# Fitting a minibinder to a bacterial UPF0033 domain

A binder at this site has to cover a mixed surface, where greasy side chains on a loop and neighbouring helices lie beside acidic residues and exposed backbone. Burying the greasy parts is favourable, but polar groups that lose their water need new partners. The target is a bacterial UPF0033 domain-containing protein, and the binder is a 94-residue minibinder that faces it with a β-sheet.

Target sequence: MTIPIHIHKLDTRGFLCPIPIIKLKKLVDGLDIEDGGKQIIKLYSDDPVSDVDVRAWCLDNGQELGGLEKKGKDFIFKIIVRI

Starting binder: SVIKRVEDYIKKNYPDENILVFLFGKRTLAFSIRKGGDQYAVHFLFDGRPVVRFIFYKPNKILREGEIEYKNLSDEELYKKMVDIVKEIIKEVQ

Structure prediction before any mutation:
């Protein structure tokens, strides 16, 4: 039995809050989950408050923050979507 | 809630598409301002203490930050203080 895995890249570098979160919400709201597939979002942000904002958004919306990588000013979040 | 009232205030009084506001549940209110080629952001955070922390910034520069201690404030008093900050910042940018 194989569960499909869908990986979405969302690059929000160059934008300040709340724009990265608005874009994240829009992506999640538009996901097609009818196949029961696992949805993973790789979110790129260079907004210094994104660590706070992404964590808050995930908590408030029941999503899992599966990882965070920092490369200079860039954040790369791994978000595991629970719909 | 006070945070929702402030969000509603911003949406009603600054409907310009250059100002985007977003409320993260009950803890975080943020808005961005686009003026000319510049981008600004304001971030309010309720972090669990009886304090609202805020930061007003642009890329690579904090312009102002502070706290509102609200342990002894009514909801209306807190609302007015937050709205005053919003008005000051928007006026400063414009």
């Amino acid at each position: 039995m194989t569960i499909p895995i869908h990986i979405h890249k969302l690059d929000t570098r160059g934008f300040l809050c709340p724009i990265p979160i608005i874009k994240l919400k829009k992506l999640v709201d538009g996901l097609d989950i009818e196949d029961g597939g696992k949805q993973i979002i790789k979110l790129y942000s260079d907004d210094p408050v994104s660590d706070v904002d992404v964590r808050a958004w995930c908590l408030d919306n029941g999503q899992e923050l599966g990882g965070l990588e920092k490369k200079g000013k860039d954040f790369i979040f791994k978000i595991i979507v629970r719909i | 809630s006070v945070i929702k009232r402030v969000e509603d205030y911003i949406k009603k009084n600054y409907p310009d598409e250059n100002i985007l506001v977003f409320l993260f549940g009950k803890r975080t209110l943020a808005f961005s301002i686009r003026k000319g080629g510049d981008q600004y952001a304001v971030h309010f955070l309720f972090d669990g203490r009886p304090v609202v922390r805020f930061i007003f910034y642009k890329p690579n520069k904090i312009l102002r930050e502070g706290e509102i201690e609200y342990k002894n404030l009514s909801d209306e008093e807190l609302y007015k203080k937050m709205v005053d900050i919003v008005k000051e910042i928007i006026k400063e940018v414009q």

All structures and effects on binding described here come from computation, not experiment. Every mutation is in the binder, and each mutant is made from, and compared with, the best design so far.

## Y to G at position 57

What happens when Y57, on strand 4, becomes G?

Result: The modelled interface deteriorates sharply. The tyrosine lies against target L16, C17, P48 and V49 and hydrogen-bonds to D47. Glycine can do neither job, and the mutant cannot be placed reliably on the target. The ring is probably an anchor, although glycine may also weaken the strand.

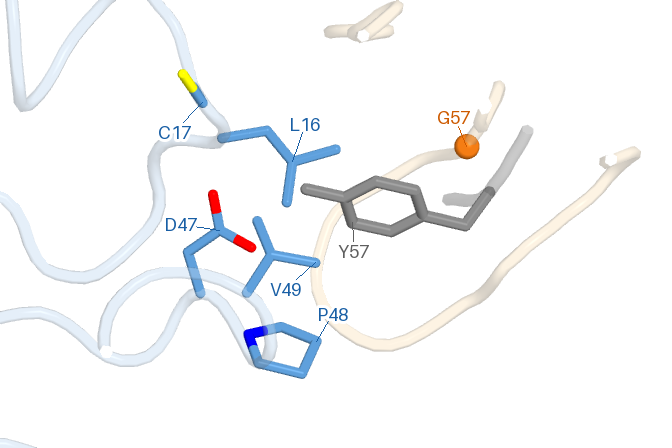
Y to G at position 57 near target L16, C17, D47, P48 and V49, with the old side chain gray, the new one orange and target residues blue. Here and below, any dashes link polar atoms that lie close in one sampled model; the discussion ignores those that don't recur across predictions.

## L to Q at position 20, N to Y at position 60

How does the binder fare with Q on strand 1 and Y in a loop?

Result: The modelled interface deteriorates. Binder L20 rests on target I19, while binder N60 only grazes target K73. The mutant has no dependable binding geometry. A polar amide may be a poor partner for isoleucine, but the new tyrosine could also be responsible.

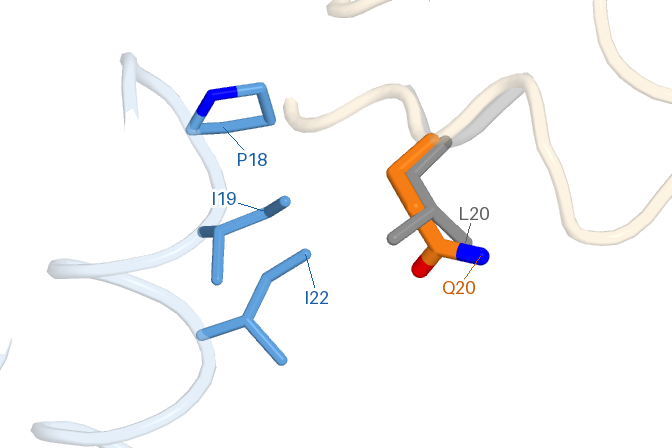
L to Q at position 20, with target P18, I19 and I22.

## L to E at position 20, Y to H at position 57

What do E on strand 1 and H on strand 4 do together?

Result: There is a large deterioration in the modelled interface, and the binder's placement becomes uncertain. Glutamate puts a charge where leucine met target I19. Histidine is shorter and more polar than the tyrosine that reached target D47. Either could be costly.

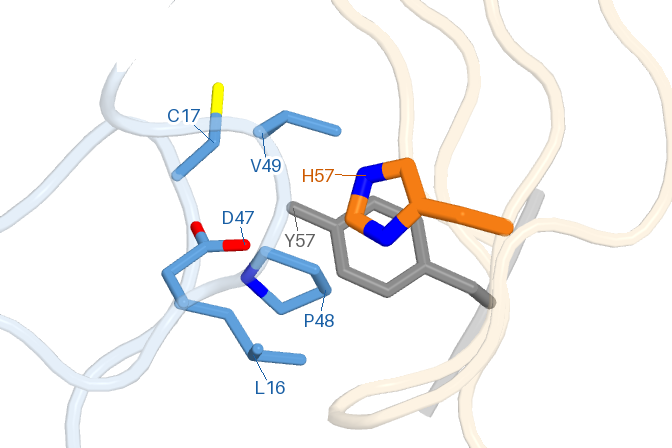
Y to H at position 57, with target L16, C17, D47, P48 and V49.

## L to P at position 20, A to R at position 30

What follows from P on strand 1 and R on strand 2?

Result: The modelled interface deteriorates badly, with no trustworthy arrangement of the complex. Binder A30 sits against target C17 and P18, probably leaving little room for a long, charged arginine. Proline, replacing the leucine beside target I19, lacks the backbone NH that strands use for pairing. The two effects cannot be separated.

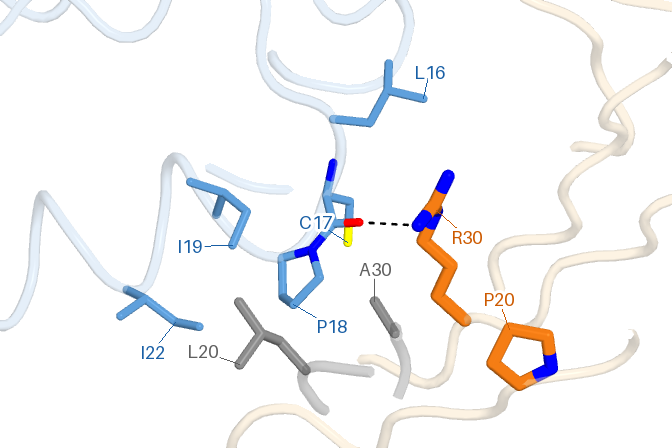
A to R at position 30 and L to P at position 20, with target L16, C17, P18, I19 and I22.

## A to E at position 41

What is the effect of replacing A41, on strand 3, with E?

Result: This single mutation makes the modelled interface deteriorate severely. The alanine's methyl group touches target L16 and C17, whereas the mutant yields no reliable complex. Glutamate probably forces both bulk and charge into a snug, nonpolar spot.

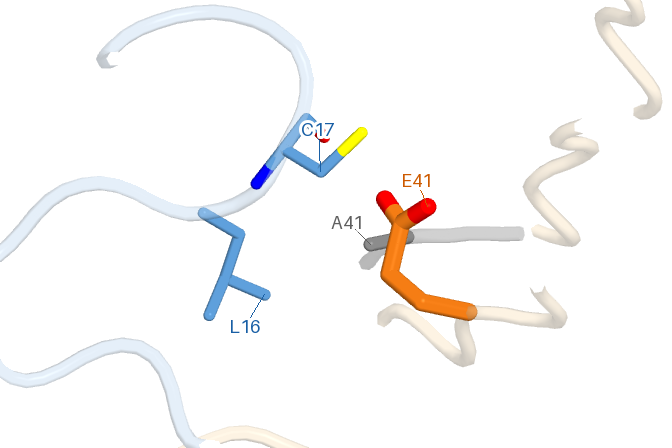
A to E at position 41, with target L16 and C17.

## F to H at position 22

How does H compare with F at this strand 1 position?

Result: The modelled interface deteriorates. Phenylalanine spans target P18, I21, I22 and K25. Histidine keeps P18 and I22 but loses I21 and K25, suggesting that a smaller, polar ring covers this hydrophobic patch less well.

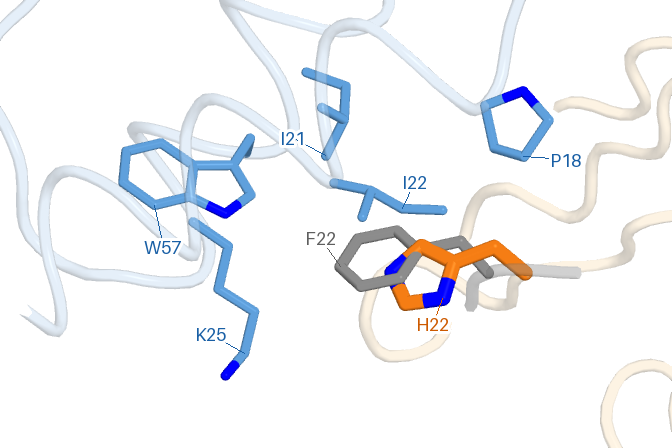
F to H at position 22, with target P18, I21, I22, K25 and W57.

## R to L at position 27, Q to E at position 39

What happens with L on strand 2 and E on strand 3?

Result: The modelled interface deteriorates, and the binding geometry is left in doubt. Binder R27 forms a salt bridge with target D60, which leucine cannot. Binder Q39 lies against target F15 and L16 and hydrogen-bonds to the backbone of G14 and L16. Glutamate has a similar shape but cannot donate hydrogen bonds as the amide does. Either loss might matter.

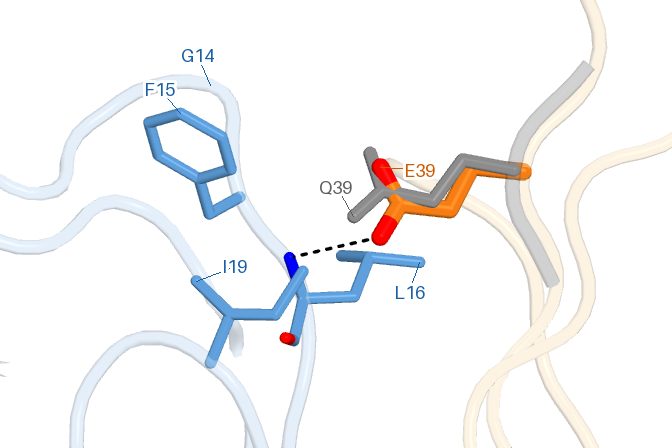
Q to E at position 39, with target G14, F15, L16 and I19.

## L to Y at position 20, R to Q at position 27

What comes of Y on strand 1 and Q on strand 2?

Result: The modelled interface holds about level, and the mutations are not kept. Tyrosine meets target I19 as leucine did. Glutamine gives up the salt bridge to target D60, while binder R34 gains contact with target F15. That bridge appears dispensable, unless the other changes compensate, which shifts suspicion in the previous mutant toward position 39.

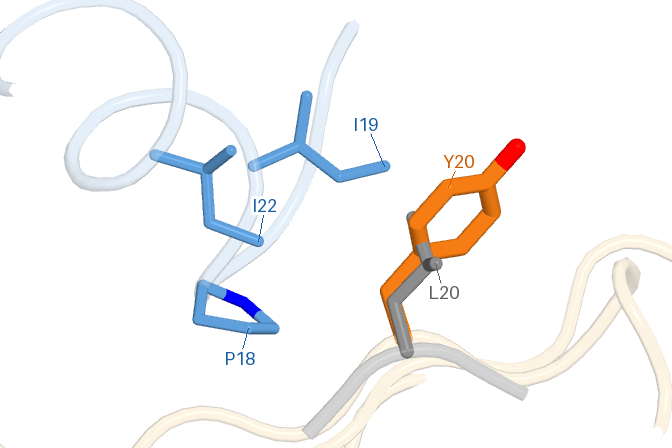
L to Y at position 20, with target P18, I19 and I22.

## L to I at position 20

What does exchanging leucine for its isomer do on strand 1?

Result: The modelled interface improves, and this mutant becomes the best design so far. Leucine presses on target I19, while isoleucine only brushes P18, I19 and I22, so the contacts do not explain the gain. Isoleucine's branching near the backbone suits β-strands and may steady the sheet.

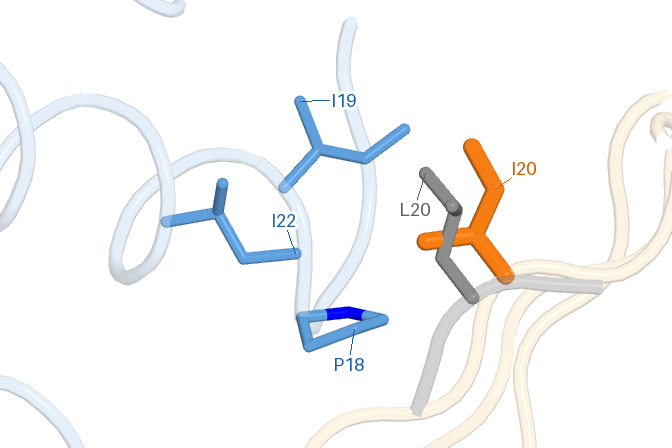
L to I at position 20, with target P18, I19 and I22.

## T to I at position 28, K to N at position 80

How does the design respond to I on strand 2 and N in helix 2?

Result: The modelled interface improves, so both mutations are carried forward. Threonine scarcely reaches target D53, whereas isoleucine settles against target V52. Binder F24 also gains target P18, and binder Y57 loses target C17. Position 80 has no lasting target contact before or after. The added hydrophobic packing at position 28 is the likelier cause, though it is not tested alone.

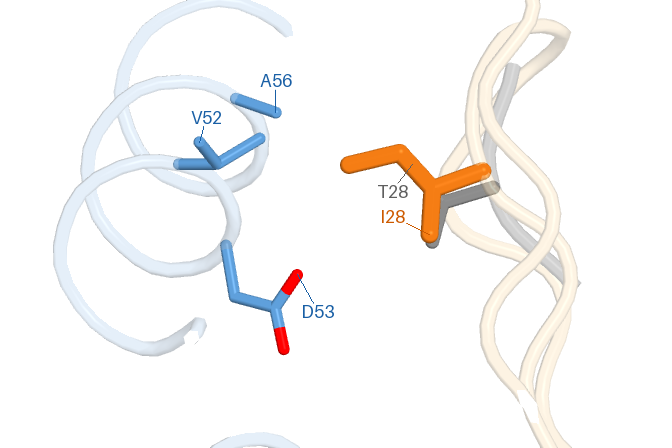
T to I at position 28, with target V52, D53 and A56.

## F to L at position 22, L to D at position 45

What is the outcome of L on strand 1 with D on strand 3?

Result: Together they improve the modelled interface, and both join the best design so far. L22 keeps target P18 and I21 but lets go of I22 and K25. D45 barely reaches target V52, which leucine had covered, and binder F24 loses target P18. Meanwhile, binder K26 gains packing and a salt bridge with target D60. A small shift in seating may outweigh the lost contacts, but neither mutation can be credited separately.

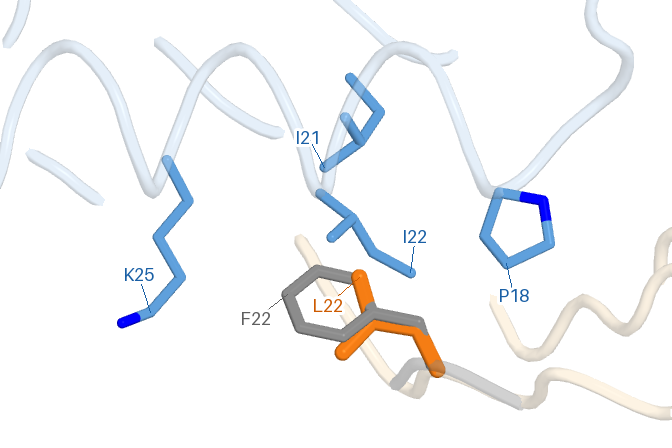
F to L at position 22, with target P18, I21, I22 and K25.

## V to W at position 21, H to Y at position 43

What happens with W on strand 1 and Y on strand 3?

Result: The modelled interface deteriorates steeply. Like histidine, Y43 lies against target C17 and V49 and hydrogen-bonds to D53. Position 21 touches the target only lightly as either residue. Binder F24 loses target C17, and binder K26 loses target D60, which bonds to the backbone of binder G25 instead. These shifts hardly explain so large a drop, though the added bulk may strain the fold or the fit.

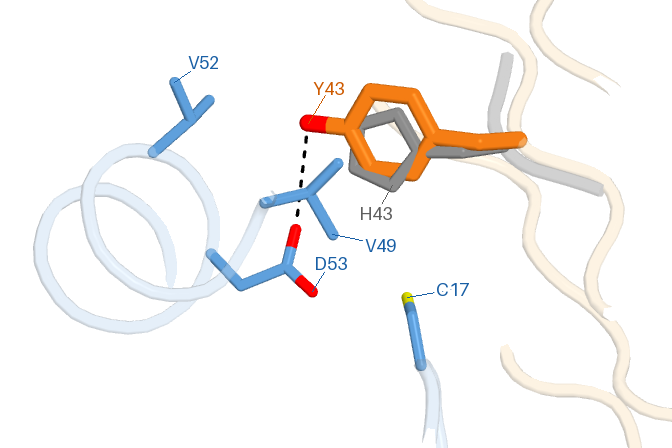
H to Y at position 43, with target C17, V49, V52 and D53.

## F to M at position 31, K to V at position 58

What do M on strand 2 and V on strand 4 change?

Result: The modelled interface is essentially unchanged, and neither mutation is retained. Before and after, position 31 skims target C17 and P18, and position 58 skims L16. Target C17 trades contact with binder F24 for binder Y57. Both mutated positions seem marginal to the interface.

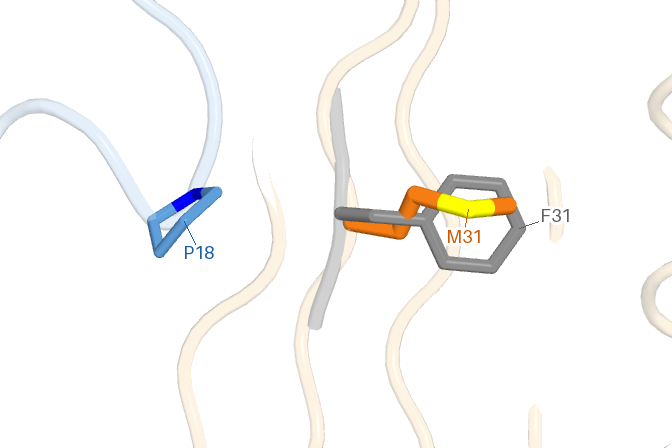
F to M at position 31, with target P18.

## K to P at position 26

How does P fare in the loop between strands 1 and 2?

Result: Little changes in the modelled interface, so K26 stays. Proline still touches target D60 but cannot form the salt bridge, and binder I28 loses target V52 and D53. This bridge therefore seems inessential, and is a doubtful explanation for the earlier improvement that accompanied it.

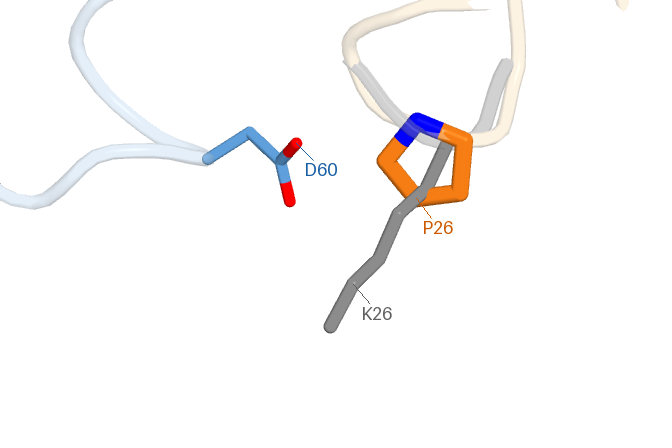
K to P at position 26, with target D60.

## Q to G at position 39, Y to M at position 57

What follows from G on strand 3 and M on strand 4?

Result: The modelled interface deteriorates. G39 loses the hydrogen bonds to the backbone of target G14 and L16 and only grazes L16. M57 keeps target P48 and V49 but loses L16 and the hydrogen bond to D47. Binder F24 also loses target C17. The remaining greasy contact apparently cannot make up for these losses, though each mutation's share is unknown.

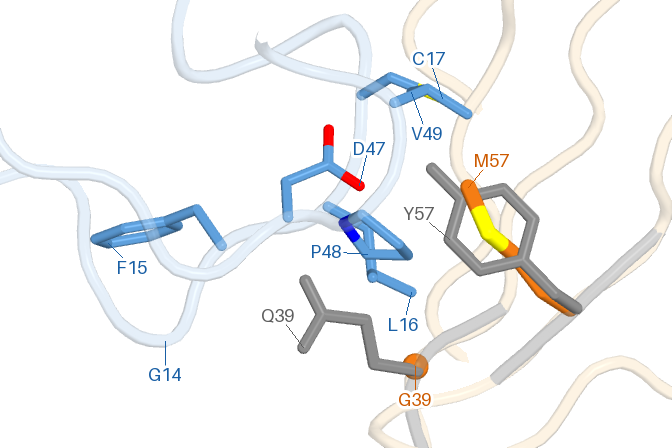
Y to M at position 57 and Q to G at position 39, with target G14, F15, L16, C17, D47, P48 and V49.

## S to N at position 32, P to F at position 59

What is the effect of N on strand 2 and F in the loop after strand 4?

Result: The modelled interface stays much the same, and the pair is not adopted. Where serine made glancing contact, N32 hydrogen-bonds to the backbone of target L16 and C17 and touches I19. F59 extends proline's contact with target L16 to G14, F15 and D46. Binder Q39 and Y57 also gain contacts, but binder F24 loses target C17 and binder I28 loses target V52. Gains at one end may be offset at the other.

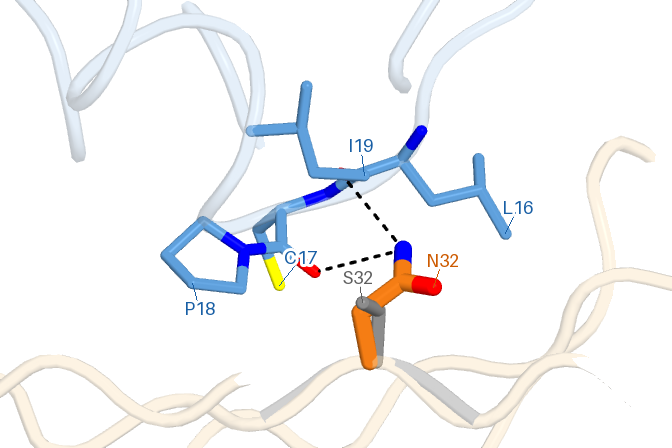
S to N at position 32, with target L16, C17, P18 and I19.

## L to V at position 22

How does V compare with L at this strand 1 position?

Result: The modelled interface deteriorates. Valine touches target P18 and I22 but misses I21, as histidine did, suggesting that reaching I21 matters. Binder K26 also loses target D60, which bonds to the backbone of binder G25, and target C17 passes from binder F24 to binder Y57.

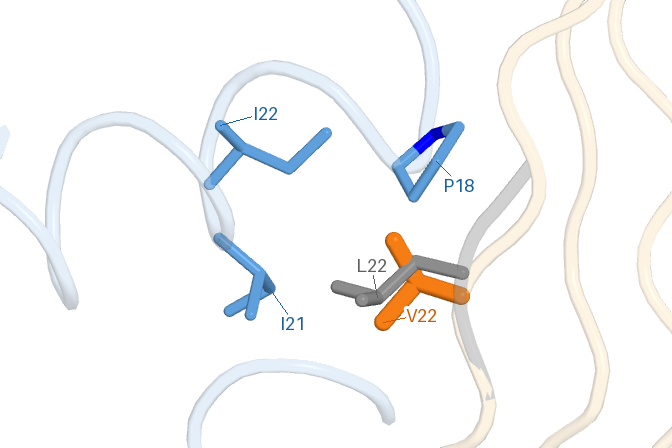
L to V at position 22, with target P18, I21 and I22.

## The final design

The best design overall carries L to I at position 20, F to L at position 22, T to I at position 28, L to D at position 45 and K to N at position 80. Its modelled interface is greatly improved over the start and is predicted with confidence.

Final binder: SVIKRVEDYIKKNYPDENIIVLLFGKRILAFSIRKGGDQYAVHFDFDGRPVVRFIFYKPNKILREGEIEYKNLSDEELYNKMVDIVKEIIKEVQ

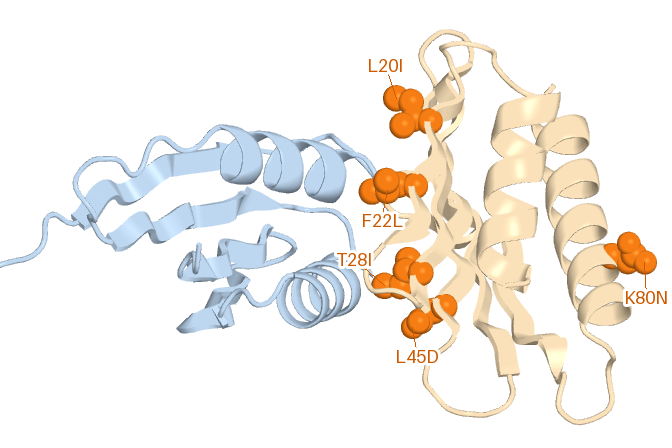
The whole final complex, with the target pale blue, the binder pale orange and side chains that differ from the start as orange spheres.

## What this target wants from a binder

Around the target loop from G14 to P18, the predictions favor small residues for close packing and an amide for the exposed backbone. Binder A30 and A41 supply the former, and Q39 the latter. Binder Y57 combines a ring against target L16, P48 and V49 with a hydrogen bond to D47, while binder H43 pairs packing with a hydrogen bond to target D53.

Along the target helices, the predictions favor hydrophobic side chains of suitable shape: binder I20 against target I19, L22 and F24 reaching target I21, and I28 against target V52. Individual salt bridges to target D60 appear optional, and extra contacts do not guarantee a gain.

The clearest things to avoid are glycine at binder position 57, glutamate at 41, and histidine or valine at 22. Paired mutations also caution, less directly, against polar residues or proline at 20, arginine at 30, losing the amide at 39, and enlarging 21 and 43 together.